# A nanobody against an S24/S26 peptidase domain

The binder covers a largely hydrophobic patch of β-strands and adjoining loops on a peptidase S24/S26A/S26B/S26C domain-containing protein from Actinomycetes. The patch takes in the target's N-terminus, several arginines and an aromatic stretch near its C-terminus. All structures and binding outcomes here are predicted rather than measured.

Target: MRFFAARVSGPSMVPTLRSGDLILARRTTSARPGDVVVARFRSRPDLLVVKRVVRAEAGGWWLVSDNGLTSDDSRAYGVADVVGRVIARYWPSPRSVMRHKGTGVTEP

Starting nanobody: QVQLVESGGGSVQAGGSLRLSCAASGVTEDIFLMGWFRQAPGKQREFVAAIIVEDGEPYYADSVKGRFTITRDNAKNTMYLQMDSLKPEDTAVYYCNALVVTRGDRVKNYWGQGTQVTVSS

Predicted complex (target, then binder):
């Protein structure tokens, strides 16, 4: 199967996603910086989480929460393995979930 | 362009049943998911049920779980919502939605015109 759906739990991706949102993801193990992903921290293999990719690290991915008030991400749990890339939120209303593209390093 | 036509709405007494249909036509892209939303007067539109086209996996709002069943006939590009044990709070306009994934994993949403469901005490 190329796609799957999931429910968001907890506030870590506010304002991008809120607890209870139904999201849609493409099944993949790869990602790019700025993608929103469904993943598992290697230190917490029993839990699926939704986080944003910062960078590749140690053969996996360094992830952060979008919610600036939370740090339940790689800062606490280290490297994660990606299960899927979030492409859309279907509930409460269908819309794309956008990758955060950096503008790149601009001159000083 | 995808066009969605709902049917099967109507009036029924509490405890009754209705079956909604949503037929998709003009499908030139793969529909990823089809779903039902509803809107009662003075309220926000709310999710009811959805079905993943590829594997038939259904998802339900808590308020309808166990009473409503979503199914799809892949050959006809038609989705159904069997609504059993209807309650007055199920009264709403029910909208069909289809979600298409396009290039770059972007999504397009298509909406039907809605069909009225009225459940009287």
């Amino acid at each position: 199967m190329r796609f799957f759906a999931a429910r968001v739990s907890g506030p870590s991706m506010v304002p991008t996603l809120r607890s209870g949102d139904l999201i849609l993801a493409r099944r993949t193990t790869s990602a790019r910086p700025g993608d929103v992903v469904v993943a598992r921290f290697r230190s917490r293999p029993d839990l699926l989480v939704v986080k944003r990719v910062v960078r590749a690290e140690a053969g996996g991915w360094w992830l952060v929460s979008d919610n600036g008030l939370t740090s339940d991400d790689s800062r606490a749990y280290g490297v994660a393995d990606v299960v899927g890339r979030v492409i859309a939120r279907y509930w409460p209303s269908p819309r794309s979930v956008m990758r955060h593209k950096g503008t790149g390093v601009t001159e000083p | 362009q995808v066009q969605l036509v709902e049917s099967g709405g109507g009036s029924v007494q509490a405890g009754g049943s209705l079956r909604l249909s949503c037929a998709a036509s003009g499908v030139t892209e793969d529909i990823f998911l089809m779903g039902w939303f509803r809107q009662a007067p003075g309220k926000q539109r709310e999710f009811v049920a959805a079905i993943i086209v590829e594997d038939g996996e259904p998802y339900y709002a808590d308020s309808v779980k166990g009473r409503f069943t979503i199914t799809r006939d892949n050959a006809k590009n038609t989705m159904y919502l069997q609504m059993d044990s209807l309650k007055p709070e199920d009264t709403a306009v029910y909208y069909c939605n289809a979600l298409v994934v396009t290039r770059g994993d972007r999504v397009k949403n298509y909406w039907g015109q809605g069909t009225q469901v009225t459940v009287s005490s």

Numbering is sequential along each chain and follows no antibody scheme. Every edit is to the binder, and each variant is built on the best design so far.

## CDR2 and the aromatic stretch

A50->D changes a CDR2 alanine that lies against target Y90. Grafting it onto the starting design greatly loosens the predicted grip, so alanine stays. The variant cannot be placed on the target with confidence, probably because a carboxylate is costly to bury beside an aromatic ring.

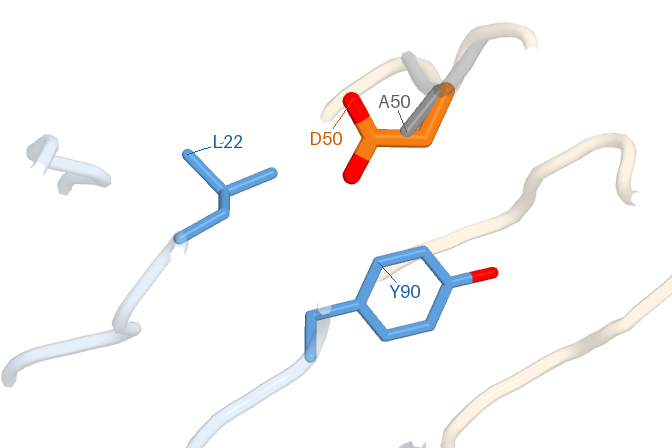
A50->D, laid onto the earlier design's pose, with the old side chain gray, the new one orange and target L22 and Y90 blue. Here and below, any dashes link polar atoms that lie close in one sampled model; a bond that most other predictions lack is treated as absent in the text.

## CDR3 and the basic edge

D105->P replaces a CDR3 aspartate that forms salt bridges with target R26 and R85 and touches target I87. Versus the best design so far, this variant is probably the weaker binder, and it is dropped. Proline only grazes target I87, and the missing salt bridges are the likely cost.

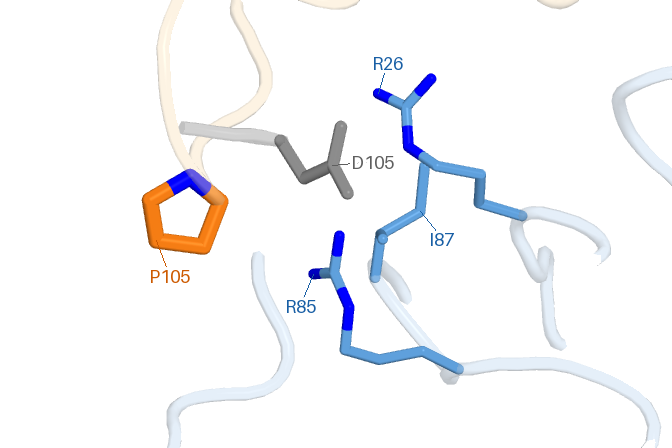
D105->P with target R26, R85 and I87.

V101->E and R106->W come together in CDR3, where the valine rests on target F3 and I87 and the arginine has no steady partner. Predicted binding worsens, and neither edit is kept. The tryptophan reaches target M98, and the glutamate pairs with target R26, while binder D105 leaves target R26 and I87 for target R32. Lost hydrophobic contact and competition between the acids may be responsible, but the two edits cannot be separated.

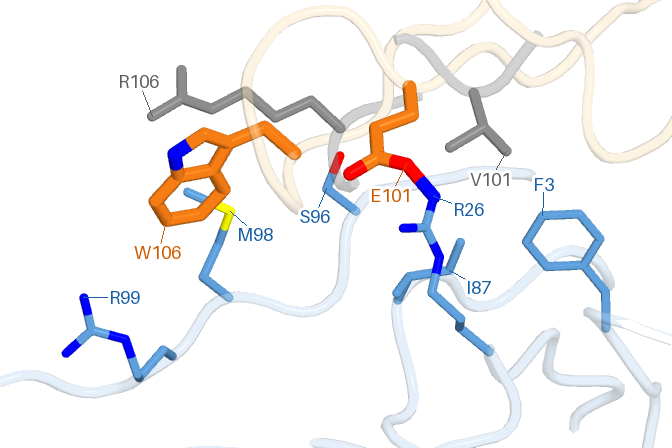
V101->E and R106->W with target F3, R26, I87 and M98.

V107->E alters a CDR3 valine lying against target A88 and S96. It yields a binder expected to grip less firmly, so valine stays. Glutamate keeps both contacts and adds hydrogen bonds to the backbone and side chain of target S96. These presumably fail to repay the cost of stripping water from the charge.

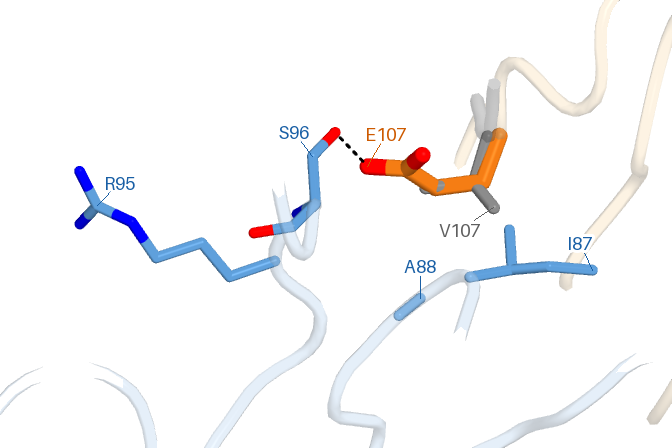
V107->E with target I87, A88, R95 and S96.

## CDR1 and the hydrophobic strands

E29->D shortens a CDR1 side chain that has no lasting contact with the target. The modelled interaction is essentially undisturbed, and the edit is not carried forward. Aspartate finds no partner either, as one would expect of a position facing solvent.

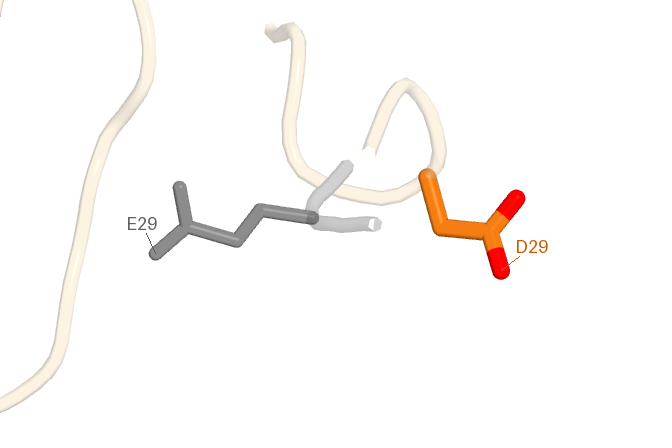
E29->D, with the old binder laid onto the new pose and no target residue near enough to draw.

Consider F32->V with L99->S: the CDR1 phenylalanine touches target F3 and L24, and the CDR3 leucine touches target L24 and Y90. Together the edits improve predicted binding, and both enter the best design so far. Valine retains target F3, while serine only brushes target Y90.

Elsewhere, binder F47 meets target L22, binder I52 meets target F4, and binder Y59 hydrogen-bonds to the backbone of target A5. Removing bulk may let the surfaces settle together, though neither edit can be credited alone.

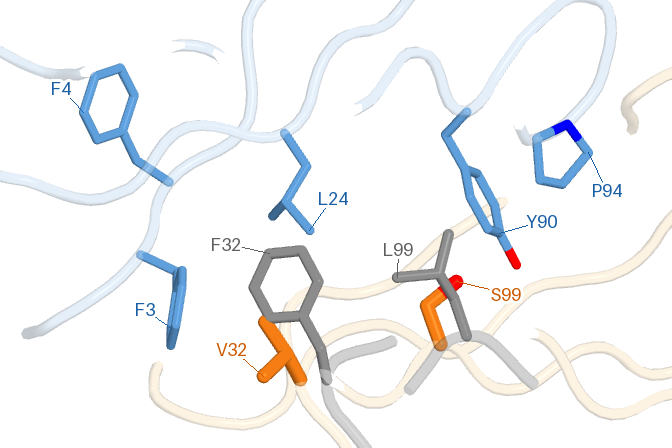
F32->V and L99->S with target F3, F4, L24 and Y90.

Y59->F removes the hydroxyl from a CDR2 tyrosine that sits against target A5 and L22 and makes that backbone hydrogen bond. Grafting it onto the best design so far leaves the predicted grip about the same, and tyrosine stays. The bond disappears but both ring contacts survive, suggesting that the ring does the useful work.

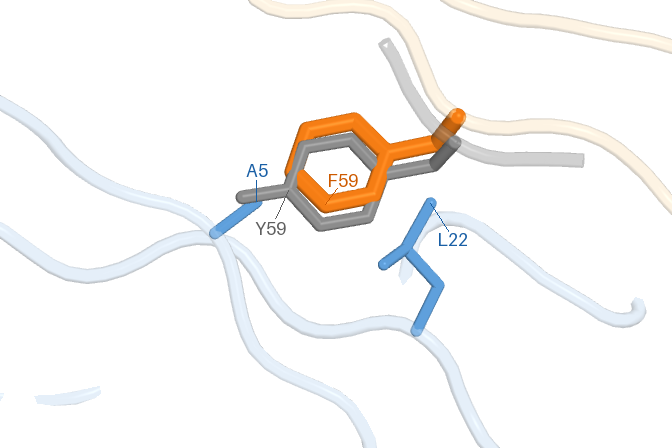
Y59->F with target A5 and L22.

V32->T puts a hydroxyl in place of a methyl on the CDR1 valine beside target F3. This variant is probably about as good a binder, and it is not adopted. Threonine touches target F3 and L24, while binder D30 loses a salt bridge to target R2 and binder V107 loses target I87. The similar shape of the two side chains may explain the tolerance.

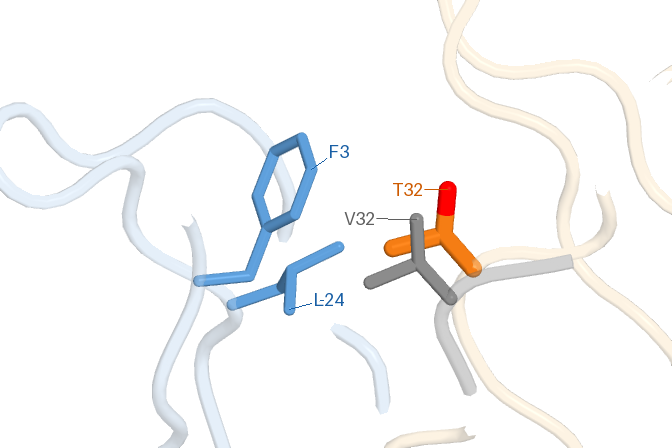
V32->T with target F3 and L24.

L33->I moves the branch point of a CDR1 side chain that leans on target Y90. Predicted binding improves, and the edit is carried forward. Isoleucine keeps the same partner, while new backbone hydrogen bonds link binder E54 to target F3 and binder N97 to target Y90. The contacts recently gained by binder F47, I52 and Y59 are lost. A β-branched residue favors extended backbone, so it may steady a slightly different seating.

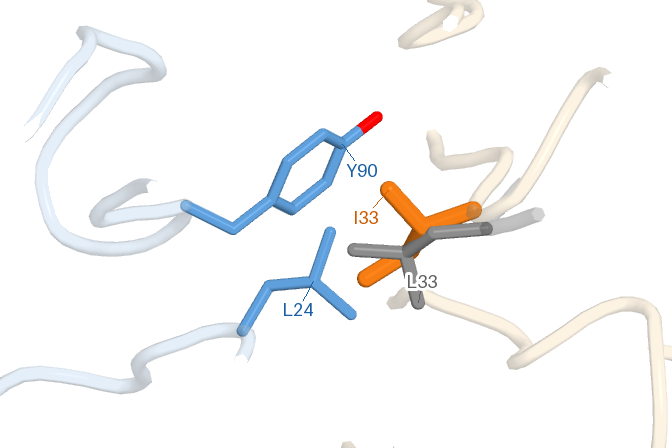
L33->I with target L24 and Y90.

## CDR2 and the target's N-terminus

E54->M replaces a CDR2 glutamate that touches target M1 and R2, forms a salt bridge with that arginine and hydrogen-bonds to the backbone of target R2 and F3. The resulting binder is predicted to grip less firmly and is set aside. Methionine merely skims target M1. It has comparable length but no carboxylate, so the lost polar bonds are the likely cause.

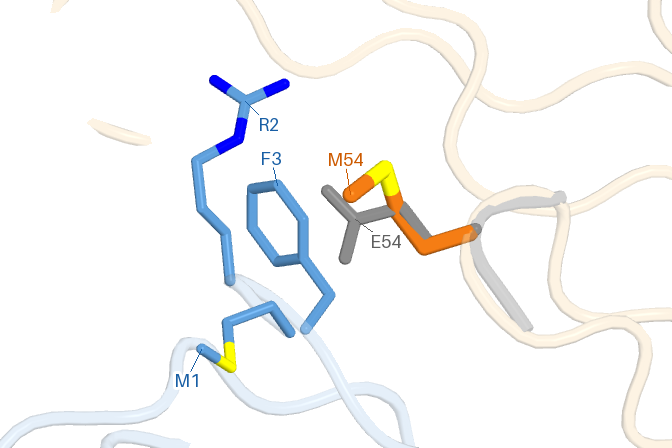
E54->M with target M1, R2 and F3.

I52->V trims a CDR2 isoleucine in contact with target A5. The computed interaction is about as strong as before, and isoleucine stays. Valine hardly reaches target A5, which suggests that this contact contributes little.

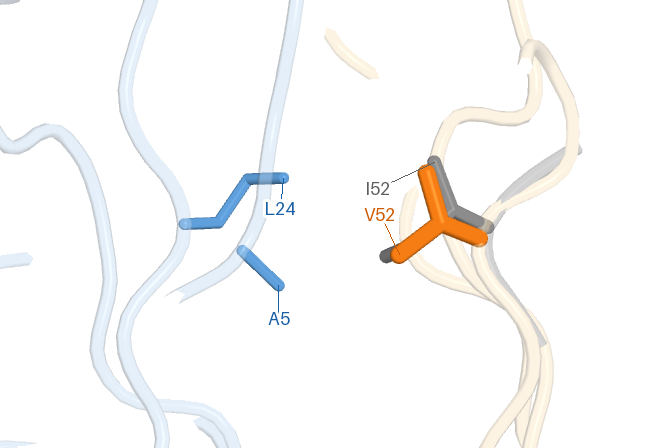
I52->V with target A5 and L24.

## Around target Y90 and the neighboring strands

Consider S99->L, which restores the original CDR3 leucine where serine now lies against target Y90. It improves predicted binding and joins the best design so far. Leucine has the same partner but plausibly covers the ring better. This hints that the earlier paired gain came from F32->V, although binder position 33 has changed in between.

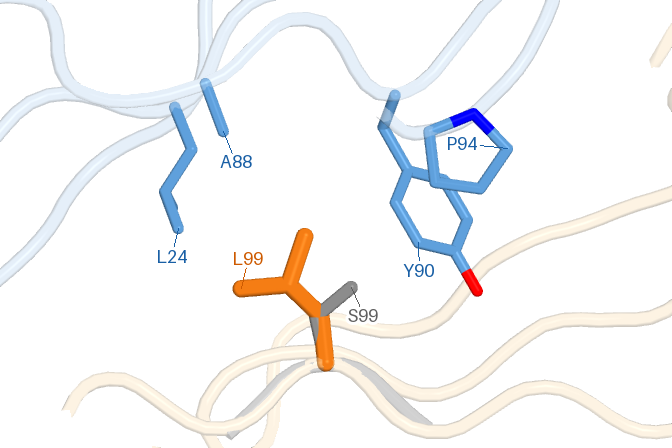
S99->L with target L24, A88, Y90 and P94.

A50->Q and E54->L together change the CDR2 alanine against target Y90 and the glutamate that holds target M1, R2 and F3. Grafting them onto the best design so far sharply loosens the modelled grip, and both are discarded. Leucine makes only glancing contact with target M1. Glutamine still touches target Y90, but that tyrosine loses its backbone hydrogen bond with binder G35 and its contacts with binder F37 and F47. Crowding by glutamine and loss of the carboxylate could both contribute, in line with the earlier single edits at these positions.

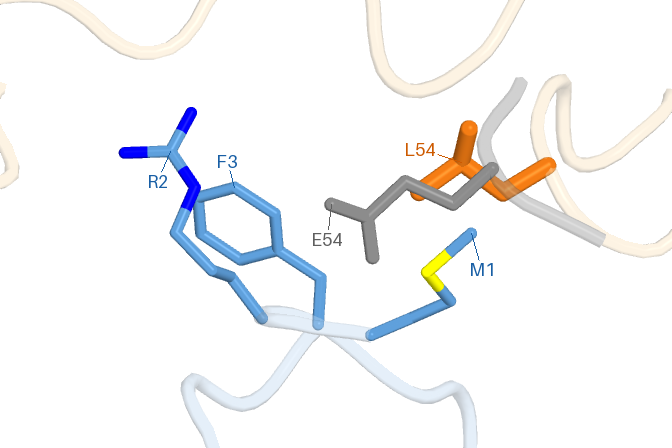
E54->L with target M1, R2 and F3.

V32->I enlarges the CDR1 valine, which at this stage touches target F3 and L24. The variant is predicted to bind about equally well, so valine stays. Isoleucine contacts only target F3, and binder V107 loses target A88. The position seems indifferent among the β-branched side chains.

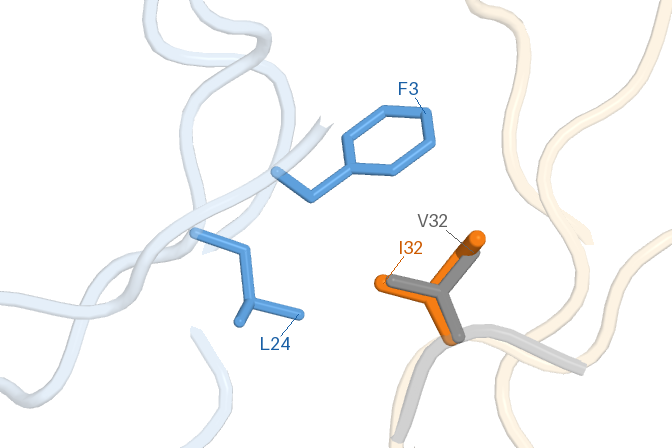
V32->I with target F3 and L24.

## The flanks at target P94 and L22

N109->T changes a CDR3 asparagine that rests on target P94. Computed binding improves, and this becomes the best design so far. Threonine touches the same proline, so the contacts do not explain the gain. Its methyl group or its preference for extended backbone might help.

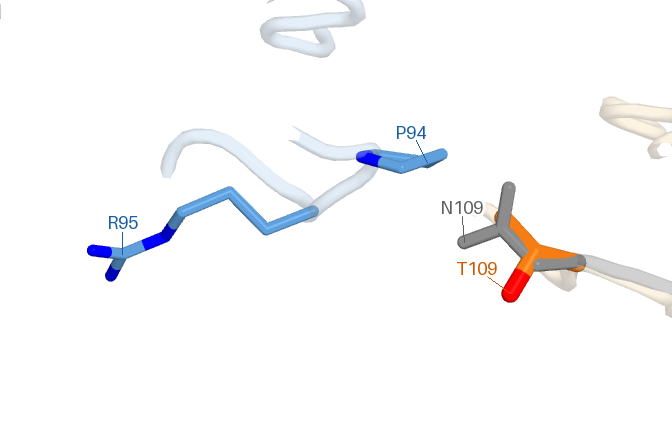
N109->T with target P94 and R95.

Y59->F recurs in this newer background, where the CDR2 tyrosine touches target A5 and L22 without a hydrogen bond. It yields a binder expected to grip about as firmly, and tyrosine is retained. Phenylalanine preserves both contacts, again suggesting that the hydroxyl is dispensable.

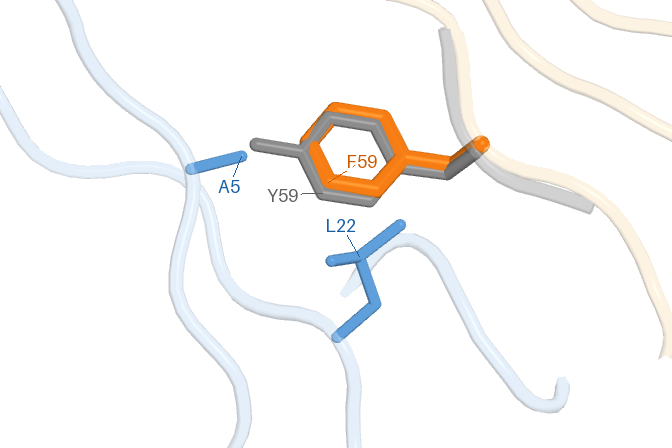
Y59->F in the newer background, with target A5 and L22.

## The whole interface

The best design overall carries F32->V, L33->I and N109->T, with binder position 99 back at leucine. It is predicted to bind far better than the start, and its interface is modelled with confidence.

Final nanobody: QVQLVESGGGSVQAGGSLRLSCAASGVTEDIVIMGWFRQAPGKQREFVAAIIVEDGEPYYADSVKGRFTITRDNAKNTMYLQMDSLKPEDTAVYYCNALVVTRGDRVKTYWGQGTQVTVSS

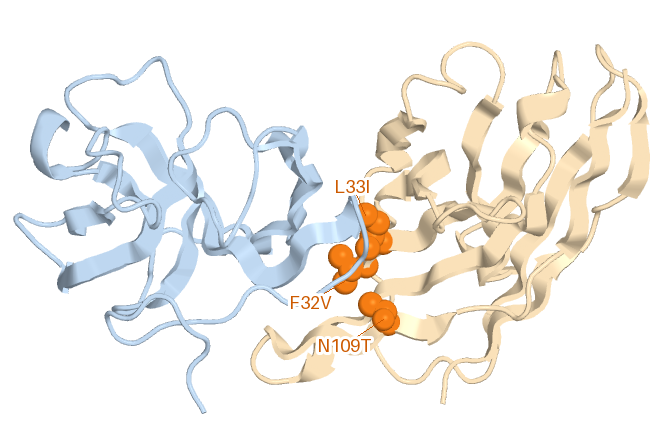
The final complex, with the target pale blue, the binder pale orange and the side chains that differ from the start as orange spheres.

The predictions favor a snug, mostly hydrophobic enclosure for target Y90, built from binder I33, F37, F47, A50 and L99, with hydrogen bonds from binder G35 and N97. Within it, isoleucine is preferred to leucine at 33, leucine to serine at 99, and position 50 appears to need a small, uncharged residue. Beside this core, binder F37, W111 and T109 meet target P94, with threonine favored over asparagine.

At the edges, the predictions favor two binder acids: E54 for target R2 and the nearby backbone, and D105 for target R26 and R85. Valine, threonine and isoleucine serve about equally at binder position 32, as do tyrosine and phenylalanine at 59 and isoleucine and valine at 52.

They argue against removing either acid, crowding the enclosure, or putting charge at the binder's hydrophobic positions 50, 107 and probably 101. Although this surface is rich in arginine, a new salt bridge or hydrogen bond does not by itself bring better predicted binding.